User: The target is a LexA family protein from Xanthomonadaceae, possibly a single domain of it: MATFFAQADTGTSMVGFGIRPGDTLIVDRSRTPRSGDIVMVNWEGGFTVKKLVQRRGRFELHSSAEDIPPIIVPPDIELDVWGVVTWSFTRHA

The starting nanobody, numbered sequentially along its chain, is: EVQLVESGGGLVQPGGSLRLSCTTSTSVSRILANGWYRQAPGKQRELVASIAGDGSTEYADSMKGRFTISRDNARNTVFLEMNNLTTEDTAVYYCNALVFTPSGRLRAYWGQGTQVTVSS

Co-folded model of the target and the binder:
């Protein structure tokens, strides 16, 4: 099975990328991540949702919040991408 | 494990040309992008050119028209054709590969660098 449901626990940090607090996410684990994708990553012992950016020969993890600096992935670290977020759904009722 | 082997550096006169090559030693990891970067003494490493898996390219503004990046997918080799070289192009040139491993990991690899020296 390559497609999974997850619930966003991002507060407002990803709203600029279209992911609101409490959204249901559809995560595709068979998909090759590309720069610009929203990904579910294991970072520092926990799963989080970030935008993956390829820049200056490295990977970066971005939120949409201007006051949160991007994470620059160190060259010695293999970044564990659990899957690519393909859809998000906001519940209104 | 991924290893990058660079070649083609050396000494060249101003106005000359060089072709750099870089071979990536993996058959199992998916290459997402390759790039050439350079670092002159006392300066930060800077992009020269990059090429993504779909063939799209990016060049630093100062390199446009003089340098061309290309890739031979069958040999996992990326090339940098450098023309009309000047002394300001003297630097160590590094190749880079961004990969997605079979275990679902993203990683960046860098070569050890090859020296390009432009002097009369």
């Amino acid at each position: 099975m390559a497609t999974f449901f997850a619930q966003a626990d991002t507060g407002t940090s990803m709203v600029g990328f279209g992911i609101r607090p409490g959204d249901t996410l559809i995560v595709d684990r068979s998909r090759t991540p590309r720069s610009g994708d929203i990904v579910m990553v294991n970072w520092e012992g926990g799963f989080t949702v970030k935008k993956l950016v390829q820049r200056r020969g490295r990977f970066e993890l971005h939120s949409s919040a201007e006051d949160i600096p991007p994470i620059i992935v160190p060259p010695d670290i293999e970044l564990d991408v659990w899957g690519v977020v393909t859809w998000s759904f906001t519940r209104h009722a | 494990e991924v290893q990058l082997v660079e070649s083609g550096g050396g000494l060249v006169q101003p106005g000359g040309s060089l072709r750099l090559s870089c071979t990536t030693s993996t058959s199992v990891s998916r290459i997402l992008a390759n790039g050439w970067y350079r670092q002159a003494p006392g300066k930060q490493r800077e992009l020269v050119a990059s090429i993504a898996g779909d063939g799209s390219t990016e060049y630093a503004d100062s390199m446009k028209g003089r340098f061309t990046i290309s890739r031979d997918n069958a040999r996992n080799t990326v090339f940098l054709e450098m023309n009309n070289l000047t002394t300001e192009d003297t630097a160590v040139y590094y190749c880079n590969a961004l990969v997605f491993t079979p275990s679902g990991r993203l990683r960046a690899y860098w070569g050890q660098g090859t020296q390009v020296t432009v002097s009369s």

Reply: Nothing here has been measured; all structures and effects on binding are a model's predictions.

User: The first round is p.Arg105Lys + p.Leu106Asp, in CDR3. Arg105 forms salt bridges with the target's Glu78 and Asp80, while Leu106 nestles among its Pro33, Leu52, Phe59, Leu79 and Val81. What happens?

Reply: The predicted effect is strongly negative, and no reliable binding mode emerges. Lysine keeps the positive charge, so the likelier culprit is aspartate, which is costly to bury among hydrophobic residues.

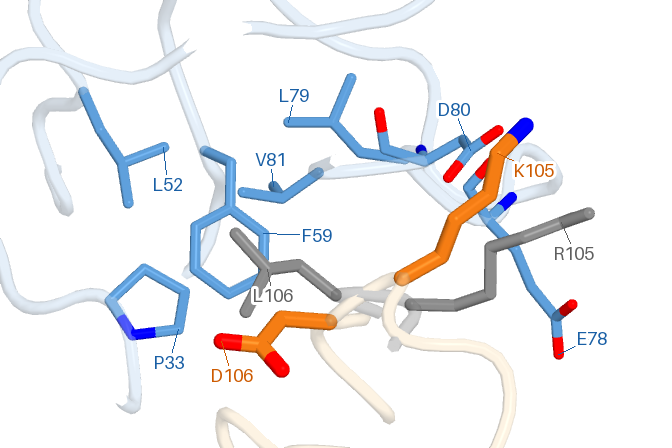
The swaps p.Arg105Lys + p.Leu106Asp are overlaid on the earlier pose near target Phe59, Glu78 and Asp80, with old side chains gray, new ones orange and target residues blue. Only one of the repeated predictions is pictured each time, with dashes for its possible hydrogen bonds; the discussion ignores those that don't recur across predictions.

User: What about p.Leu98Gln + p.Arg105Gly? Leu98, also in CDR3, lies against the target's Gln54, Gly57 and Phe59, and Arg105 has its acidic partners.

Reply: The modelled interaction gets much weaker, with no dependable pose. Glutamine makes a greasy contact polar, while glycine removes a charged side chain and loosens the loop. Either could be responsible.

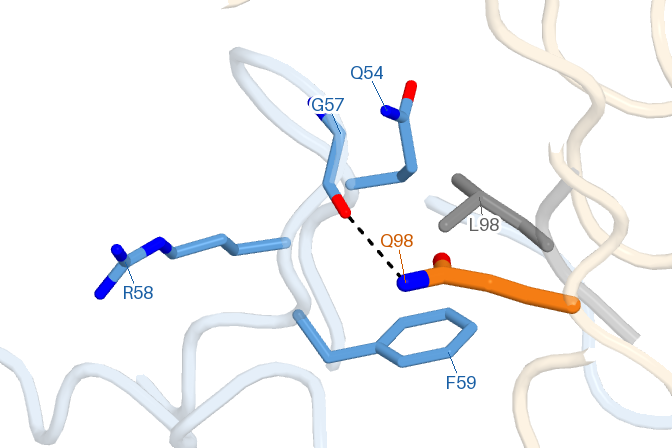
The swap p.Leu98Gln is shown with target Gln54, Gly57 and Phe59.

User: Next is p.Arg30Ser + p.Arg107Tyr. Arg30 in CDR1 hydrogen-bonds to target Thr32, and Arg107 in CDR3 makes a salt bridge with target Glu78.

Reply: This is predicted to be highly deleterious, leaving the nanobody's placement uncertain. Serine may be too short to reach Thr32, and tyrosine cannot pair its charge with Glu78 as arginine does, but the two effects cannot be separated.

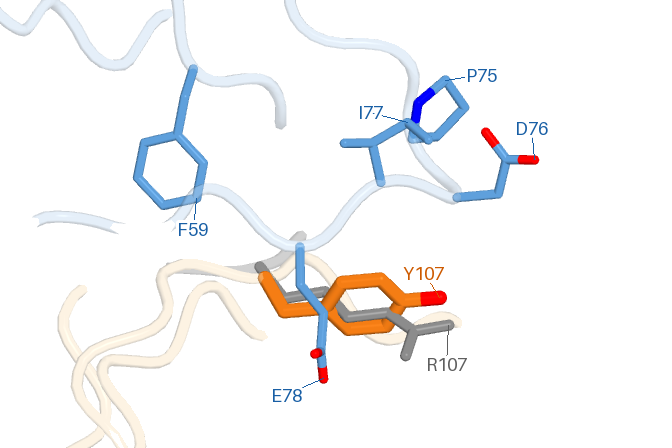
The swap p.Arg107Tyr appears beside target Pro75, Ile77 and Glu78.

User: How does p.Leu32Ala + p.Arg107Lys fare? The nanobody's Leu32, in CDR1, touches target Phe59, and Arg107 pairs with Glu78.

Reply: The predicted effect is sharply negative, and the complex has no trustworthy arrangement. Alanine probably leaves part of Phe59 uncovered. Lysine preserves charge, though it lacks arginine's flat, hydrogen-bonding tip.

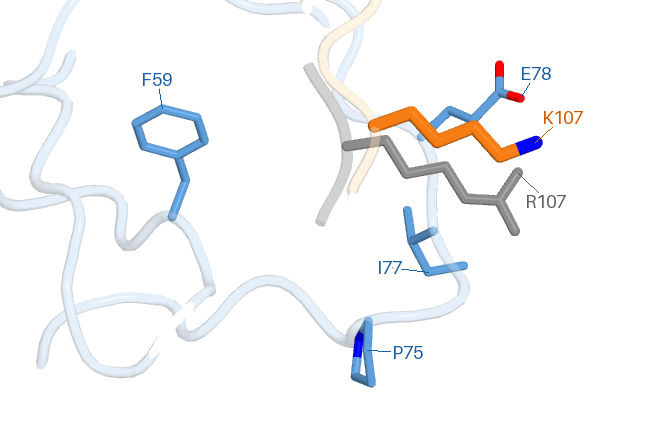
The swap p.Arg107Lys is drawn near target Ile77 and Glu78.

User: And p.Phe100Asn + p.Arg105Lys? Phe100 in CDR3 rests on the target's Thr32 and Pro33, and Arg105 bridges to Glu78 and Asp80.

Reply: The pair is predicted to be neutral, so the starting design remains the incumbent. Asn100 only grazes Thr32, and Lys105 lies along Glu78, Leu79 and Asp80 without salt bridges. The nanobody's Arg107 also loses its salt bridge, while its Leu98 gains contact with target Arg58. Apparently neither the ring nor these charge pairs are essential.

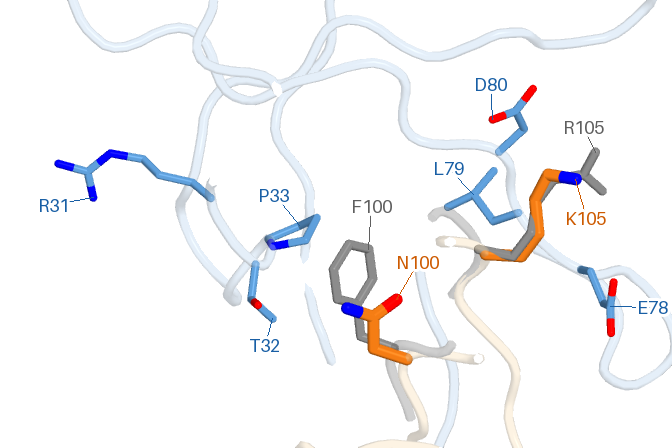
The swaps p.Phe100Asn + p.Arg105Lys are seen with target Thr32, Pro33, Glu78 and Asp80.

User: Then comes p.Leu106Val + p.Arg107Lys. Besides filling the hydrophobic patch, Leu106 makes a backbone hydrogen bond with target Leu79; Arg107 faces Glu78.

Reply: The modelled interaction becomes far weaker and has no settled geometry. Valine may be too short to fill the patch, although Lys107 has now appeared in both this pair and an earlier poor one.

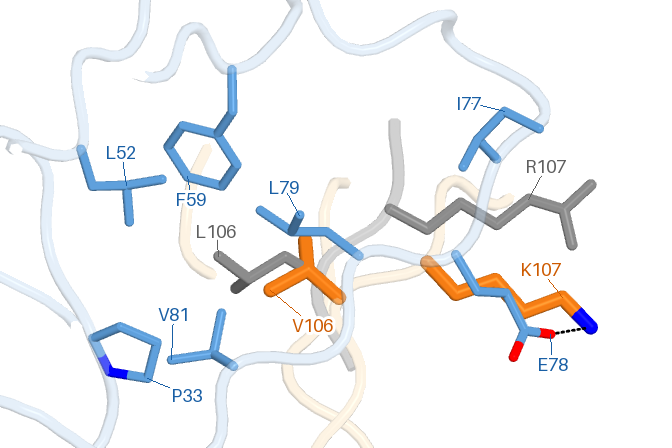
The swaps p.Leu106Val + p.Arg107Lys sit near target Phe59, Glu78 and Val81.

User: What of p.Phe100Tyr + p.Arg105Lys, again replacing the ring on target Thr32 and Pro33 and the arginine at Glu78 and Asp80?

Reply: Predicted binding is essentially unchanged, and the incumbent stays. Tyr100 keeps the ring's contacts, and Lys105 touches both acids, with a salt bridge to Asp80. Lysine's repeated tolerance here strengthens the suspicion against Asp106 in the first round.

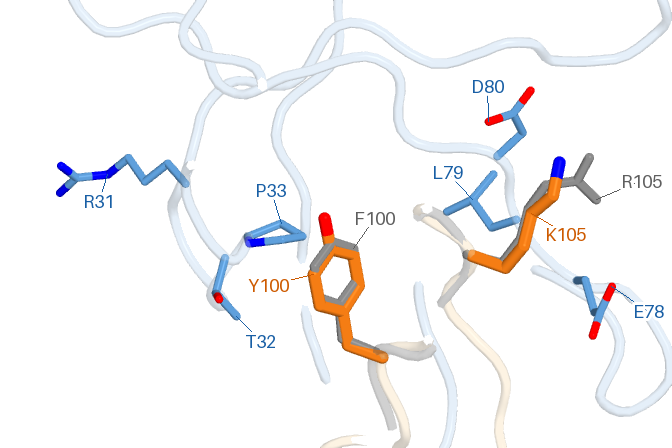
The swaps p.Phe100Tyr + p.Arg105Lys are shown against target Thr32, Pro33, Glu78 and Asp80.

User: Now take p.Leu106Pro + p.Arg107Pro. The old residues supply the hydrophobic plug, its backbone bond to target Leu79, and the salt bridge to Glu78.

Reply: A large negative effect is predicted, without a credible pose. Proline has no backbone NH to donate, and consecutive prolines probably bend the loop out of alignment with the target's chain.

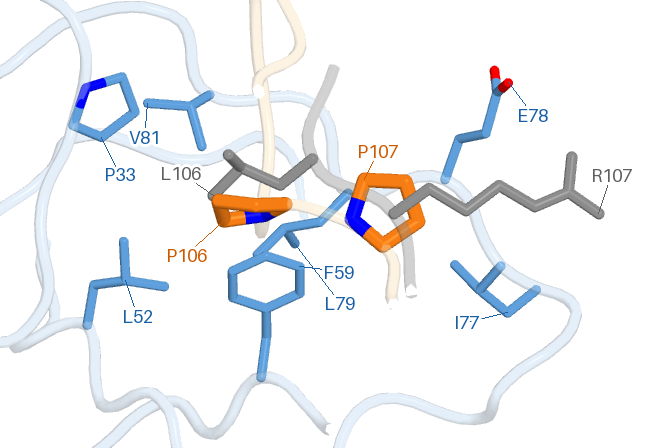
The swaps p.Leu106Pro + p.Arg107Pro are superimposed on the earlier pose by target Phe59, Glu78 and Leu79.

User: What does p.Gly104Trp + p.Leu106Met do? Gly104 in CDR3 bonds backbone to backbone with target Val81, and Leu106 occupies the neighboring patch.

Reply: The modelled interaction gets weaker, though less drastically than in the earlier losses, and the pose is unreliable. Tryptophan may be awkward to accommodate, or flexible methionine may fit the patch less snugly.

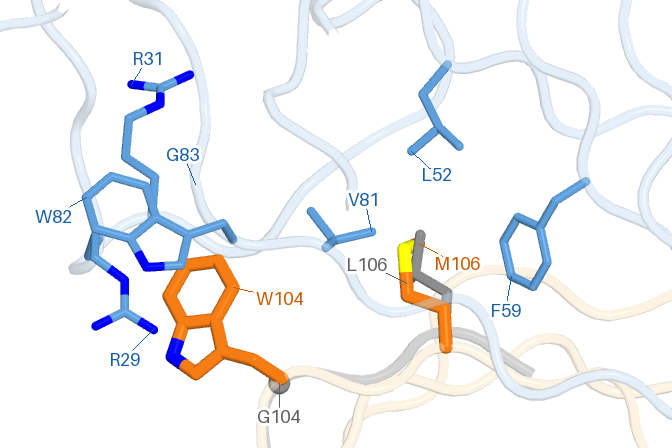
The swaps p.Gly104Trp + p.Leu106Met appear with target Arg29, Phe59 and Val81.

User: And p.Gly104Arg + p.Leu106Ile, replacing that glycine beside target Val81 and that leucine in the patch?

Reply: The predicted effect is positive, and this becomes the incumbent. Arg104 keeps the backbone pairing and hydrogen-bonds to the backbones of target Arg29, Val81 and Trp82, which may outweigh lying against the like-charged Arg29. Ile106 retains leucine's contacts except Pro33.

The pose also shifts. The nanobody's Leu47 meets target Arg56, and its Glu58 engages Arg55 and the Arg56 backbone. Its Tyr37 loses packing against Arg56 and Gly57, and its Asn96 loses a hydrogen bond to Gly57. Neither swap can be credited alone.

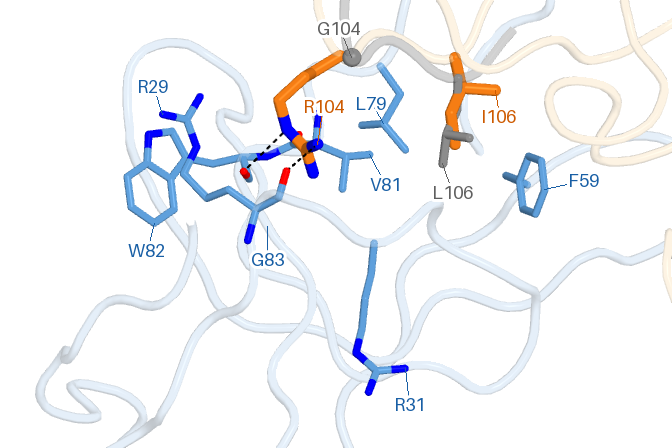
The swaps p.Gly104Arg + p.Leu106Ile are drawn with target Arg29, Phe59, Val81 and Trp82.

User: On that incumbent, the next round is p.Ala33Pro + p.Phe100Tyr. Ala33 in CDR1 contacts target Gln54, and Phe100 still covers Thr32 and Pro33.

Reply: It is predicted to be very deleterious, with no convincing docking. Tyr100 was tolerated in the earlier background, so suspicion falls on proline distorting the end of CDR1.

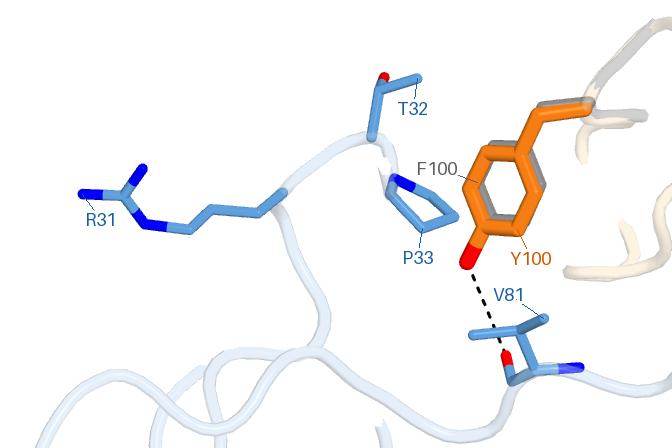
The swap p.Phe100Tyr is seen beside target Thr32 and Pro33.

User: How about p.Ile106Arg + p.Ala108Pro? Ile106 contacts the target's Leu52, Phe59, Leu79 and Val81, whereas Ala108 in CDR3 just brushes Pro75.

Reply: The modelled interaction weakens greatly, and its geometry is unresolved. As with aspartate, a charge probably suits this patch poorly, and proline may also strain the loop.

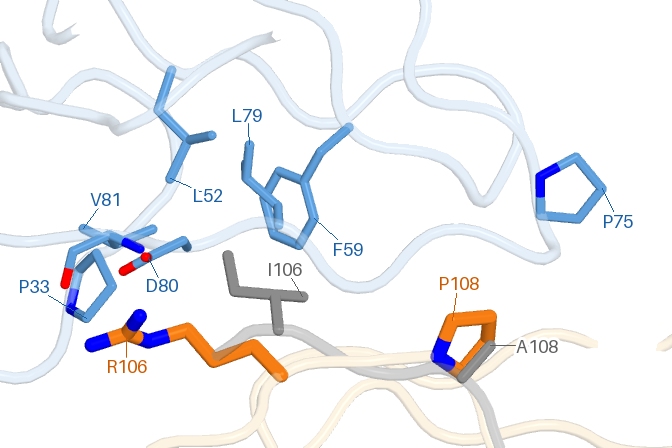
The swaps p.Ile106Arg + p.Ala108Pro are laid onto the earlier pose near target Phe59, Pro75 and Val81.

User: What follows from p.Leu32Ile + p.Arg107Met? Leu32 leans on target Phe59, and Arg107 is paired with Glu78.

Reply: The predicted effect is heavily negative, with no well-defined complex. Isoleucine branches nearer the backbone and may meet Phe59 poorly. Methionine drops the charge, but that salt bridge has been lost harmlessly before, so the cause is unclear.

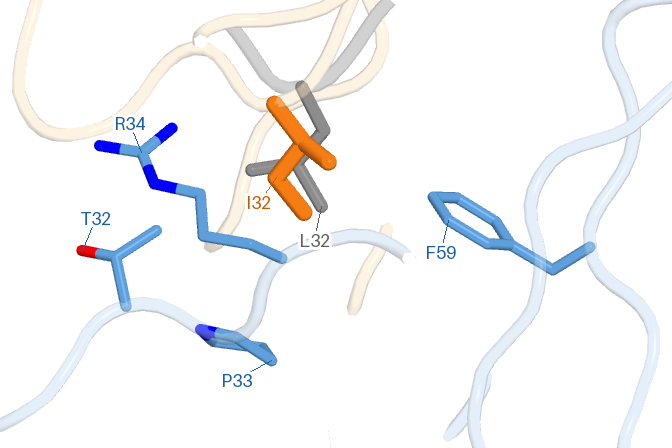
The swap p.Leu32Ile is shown near target Pro33 and Phe59.

User: Consider p.Arg104Val + p.Ile106Tyr. Arg104 bonds to the target's backbone at Arg29, Val81 and Trp82, and Ile106 fills the patch.

Reply: These swaps are predicted to be strongly deleterious, and no pose can be trusted. Valine cannot make side-chain hydrogen bonds, and tyrosine may be too bulky for a space that accepts leucine or isoleucine.

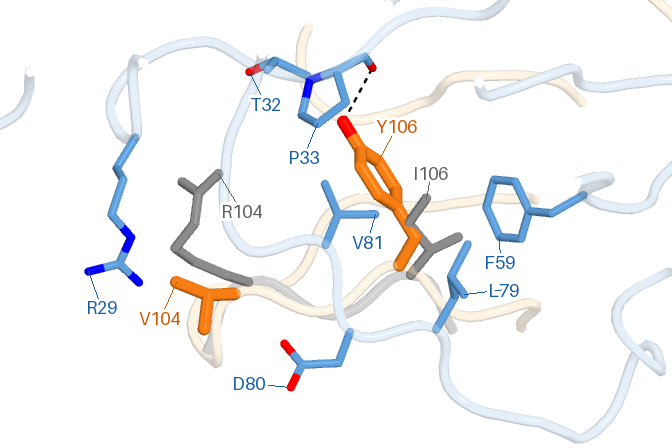
The swaps p.Arg104Val + p.Ile106Tyr appear among target Arg29, Phe59 and Val81.

User: What about p.Gly53Trp + p.Leu98Phe? Gly53 in CDR2 has no consistent contact with the target, and Leu98 now touches its Arg58 and Phe59.

Reply: The modelled interaction gets stronger, making this the incumbent. Trp53 lies against target Arg34, Phe98 meets Gly57 and Phe59, and the nanobody's Leu47 also reaches Gly57. Aromatic rings pair well with arginine and with other rings, so either swap could contribute.

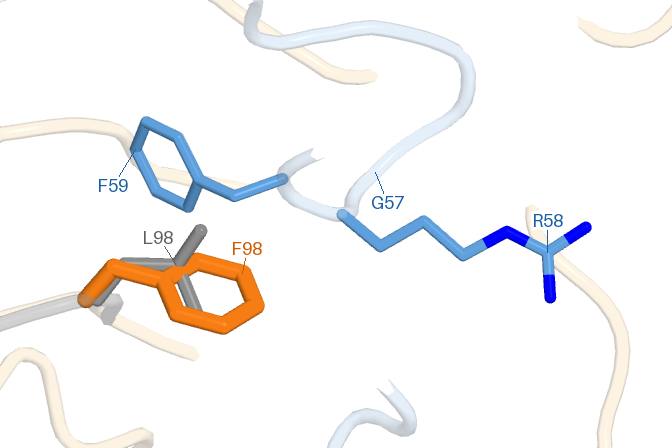
The swap p.Leu98Phe is drawn with target Gly57, Arg58 and Phe59.

User: From there, what does p.Ile31Tyr + p.Glu58Trp do? Ile31 in CDR1 skims target Arg34. Glu58 in CDR2 contacts Arg55 and hydrogen-bonds to the Arg56 backbone.

Reply: A large negative effect is predicted. Tyr31 bonds to Arg34 through its own backbone, while Trp58 touches Arg56 but gives up the hydrogen bond and the Arg55 contact. Removing an acid from this arginine-rich stretch plausibly hurts, though tyrosine may share the blame.

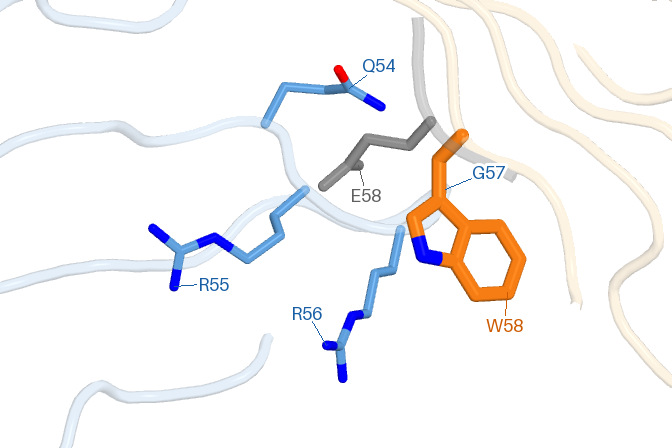
The swap p.Glu58Trp is shown beside target Arg55 and Arg56.

User: And p.Leu32Tyr + p.Phe98Trp? Both old residues touch target Phe59, and Phe98 also touches Gly57.

Reply: The modelled interaction is far weaker. Tyr32 spreads over the target's Thr32, Pro33 and Phe59, bonding to the Pro33 backbone. Trp98 bonds to the Gly57 backbone and contacts Gly57, Arg58, Phe59 and Pro75, while the nanobody's Arg104 gains a bond to the Arg31 backbone. However, its Ala33, Leu47 and Glu58 lose contact with target Gln54, Gly57 and Arg55, respectively. The larger rings may pry that side away, though the contacts alone do not explain so large a drop.

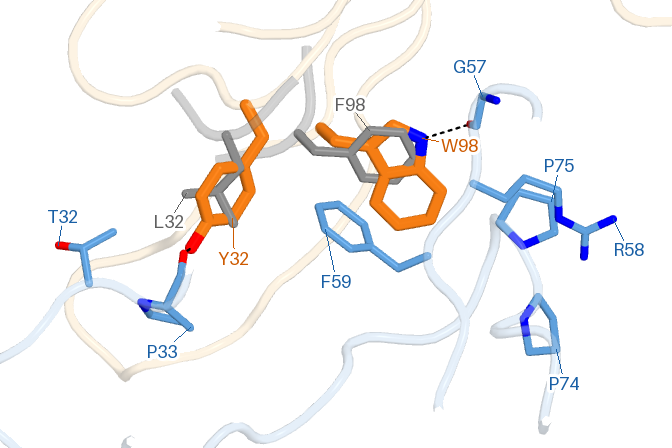
The swaps p.Leu32Tyr + p.Phe98Trp are seen around target Pro33, Gly57 and Phe59.

User: Which design comes out best, and what does this target want?

Reply: The best carries p.Gly53Trp + p.Leu98Phe + p.Gly104Arg + p.Leu106Ile. Its predicted binding is far stronger than the starting design's, and its interface is modelled with confidence.

Its sequence is: EVQLVESGGGLVQPGGSLRLSCTTSTSVSRILANGWYRQAPGKQRELVASIAWDGSTEYADSMKGRFTISRDNARNTVFLEMNNLTTEDTAVYYCNAFVFTPSRRIRAYWGQGTQVTVSS

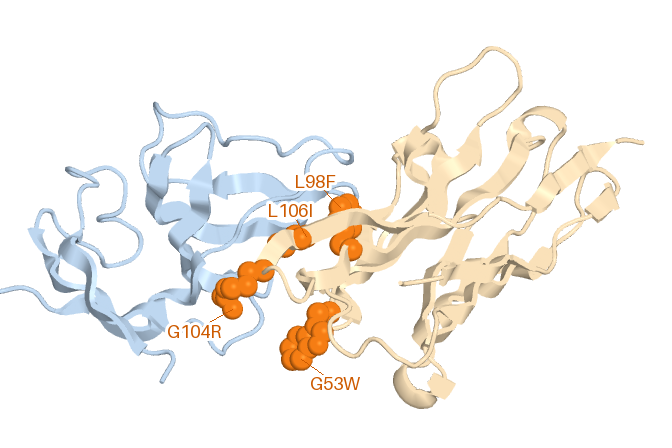
The whole final complex shows the target in pale blue and the nanobody in pale orange, with side chains that differ from the start as orange spheres.

Reply: The predictions favor a CDR3 whose backbone pairs with the target's Leu79 and Val81, with isoleucine or leucine at nanobody position 106 filling the patch they form with Leu52 and Phe59. They also favor the nanobody's Leu32 and Phe98 against Phe59, Arg104 reaching target backbone, Trp53 on Arg34, Glu58 beside Arg55 and Arg56, and Arg107 near Glu78. Position 100 appears permissive, and position 105 accepts arginine or lysine.

They disfavor charged, shorter or bulkier residues at 106, prolines in the contacting loops, and larger rings at 32 and 98 together. Because every swap came in a pair, these preferences for individual positions remain inferences.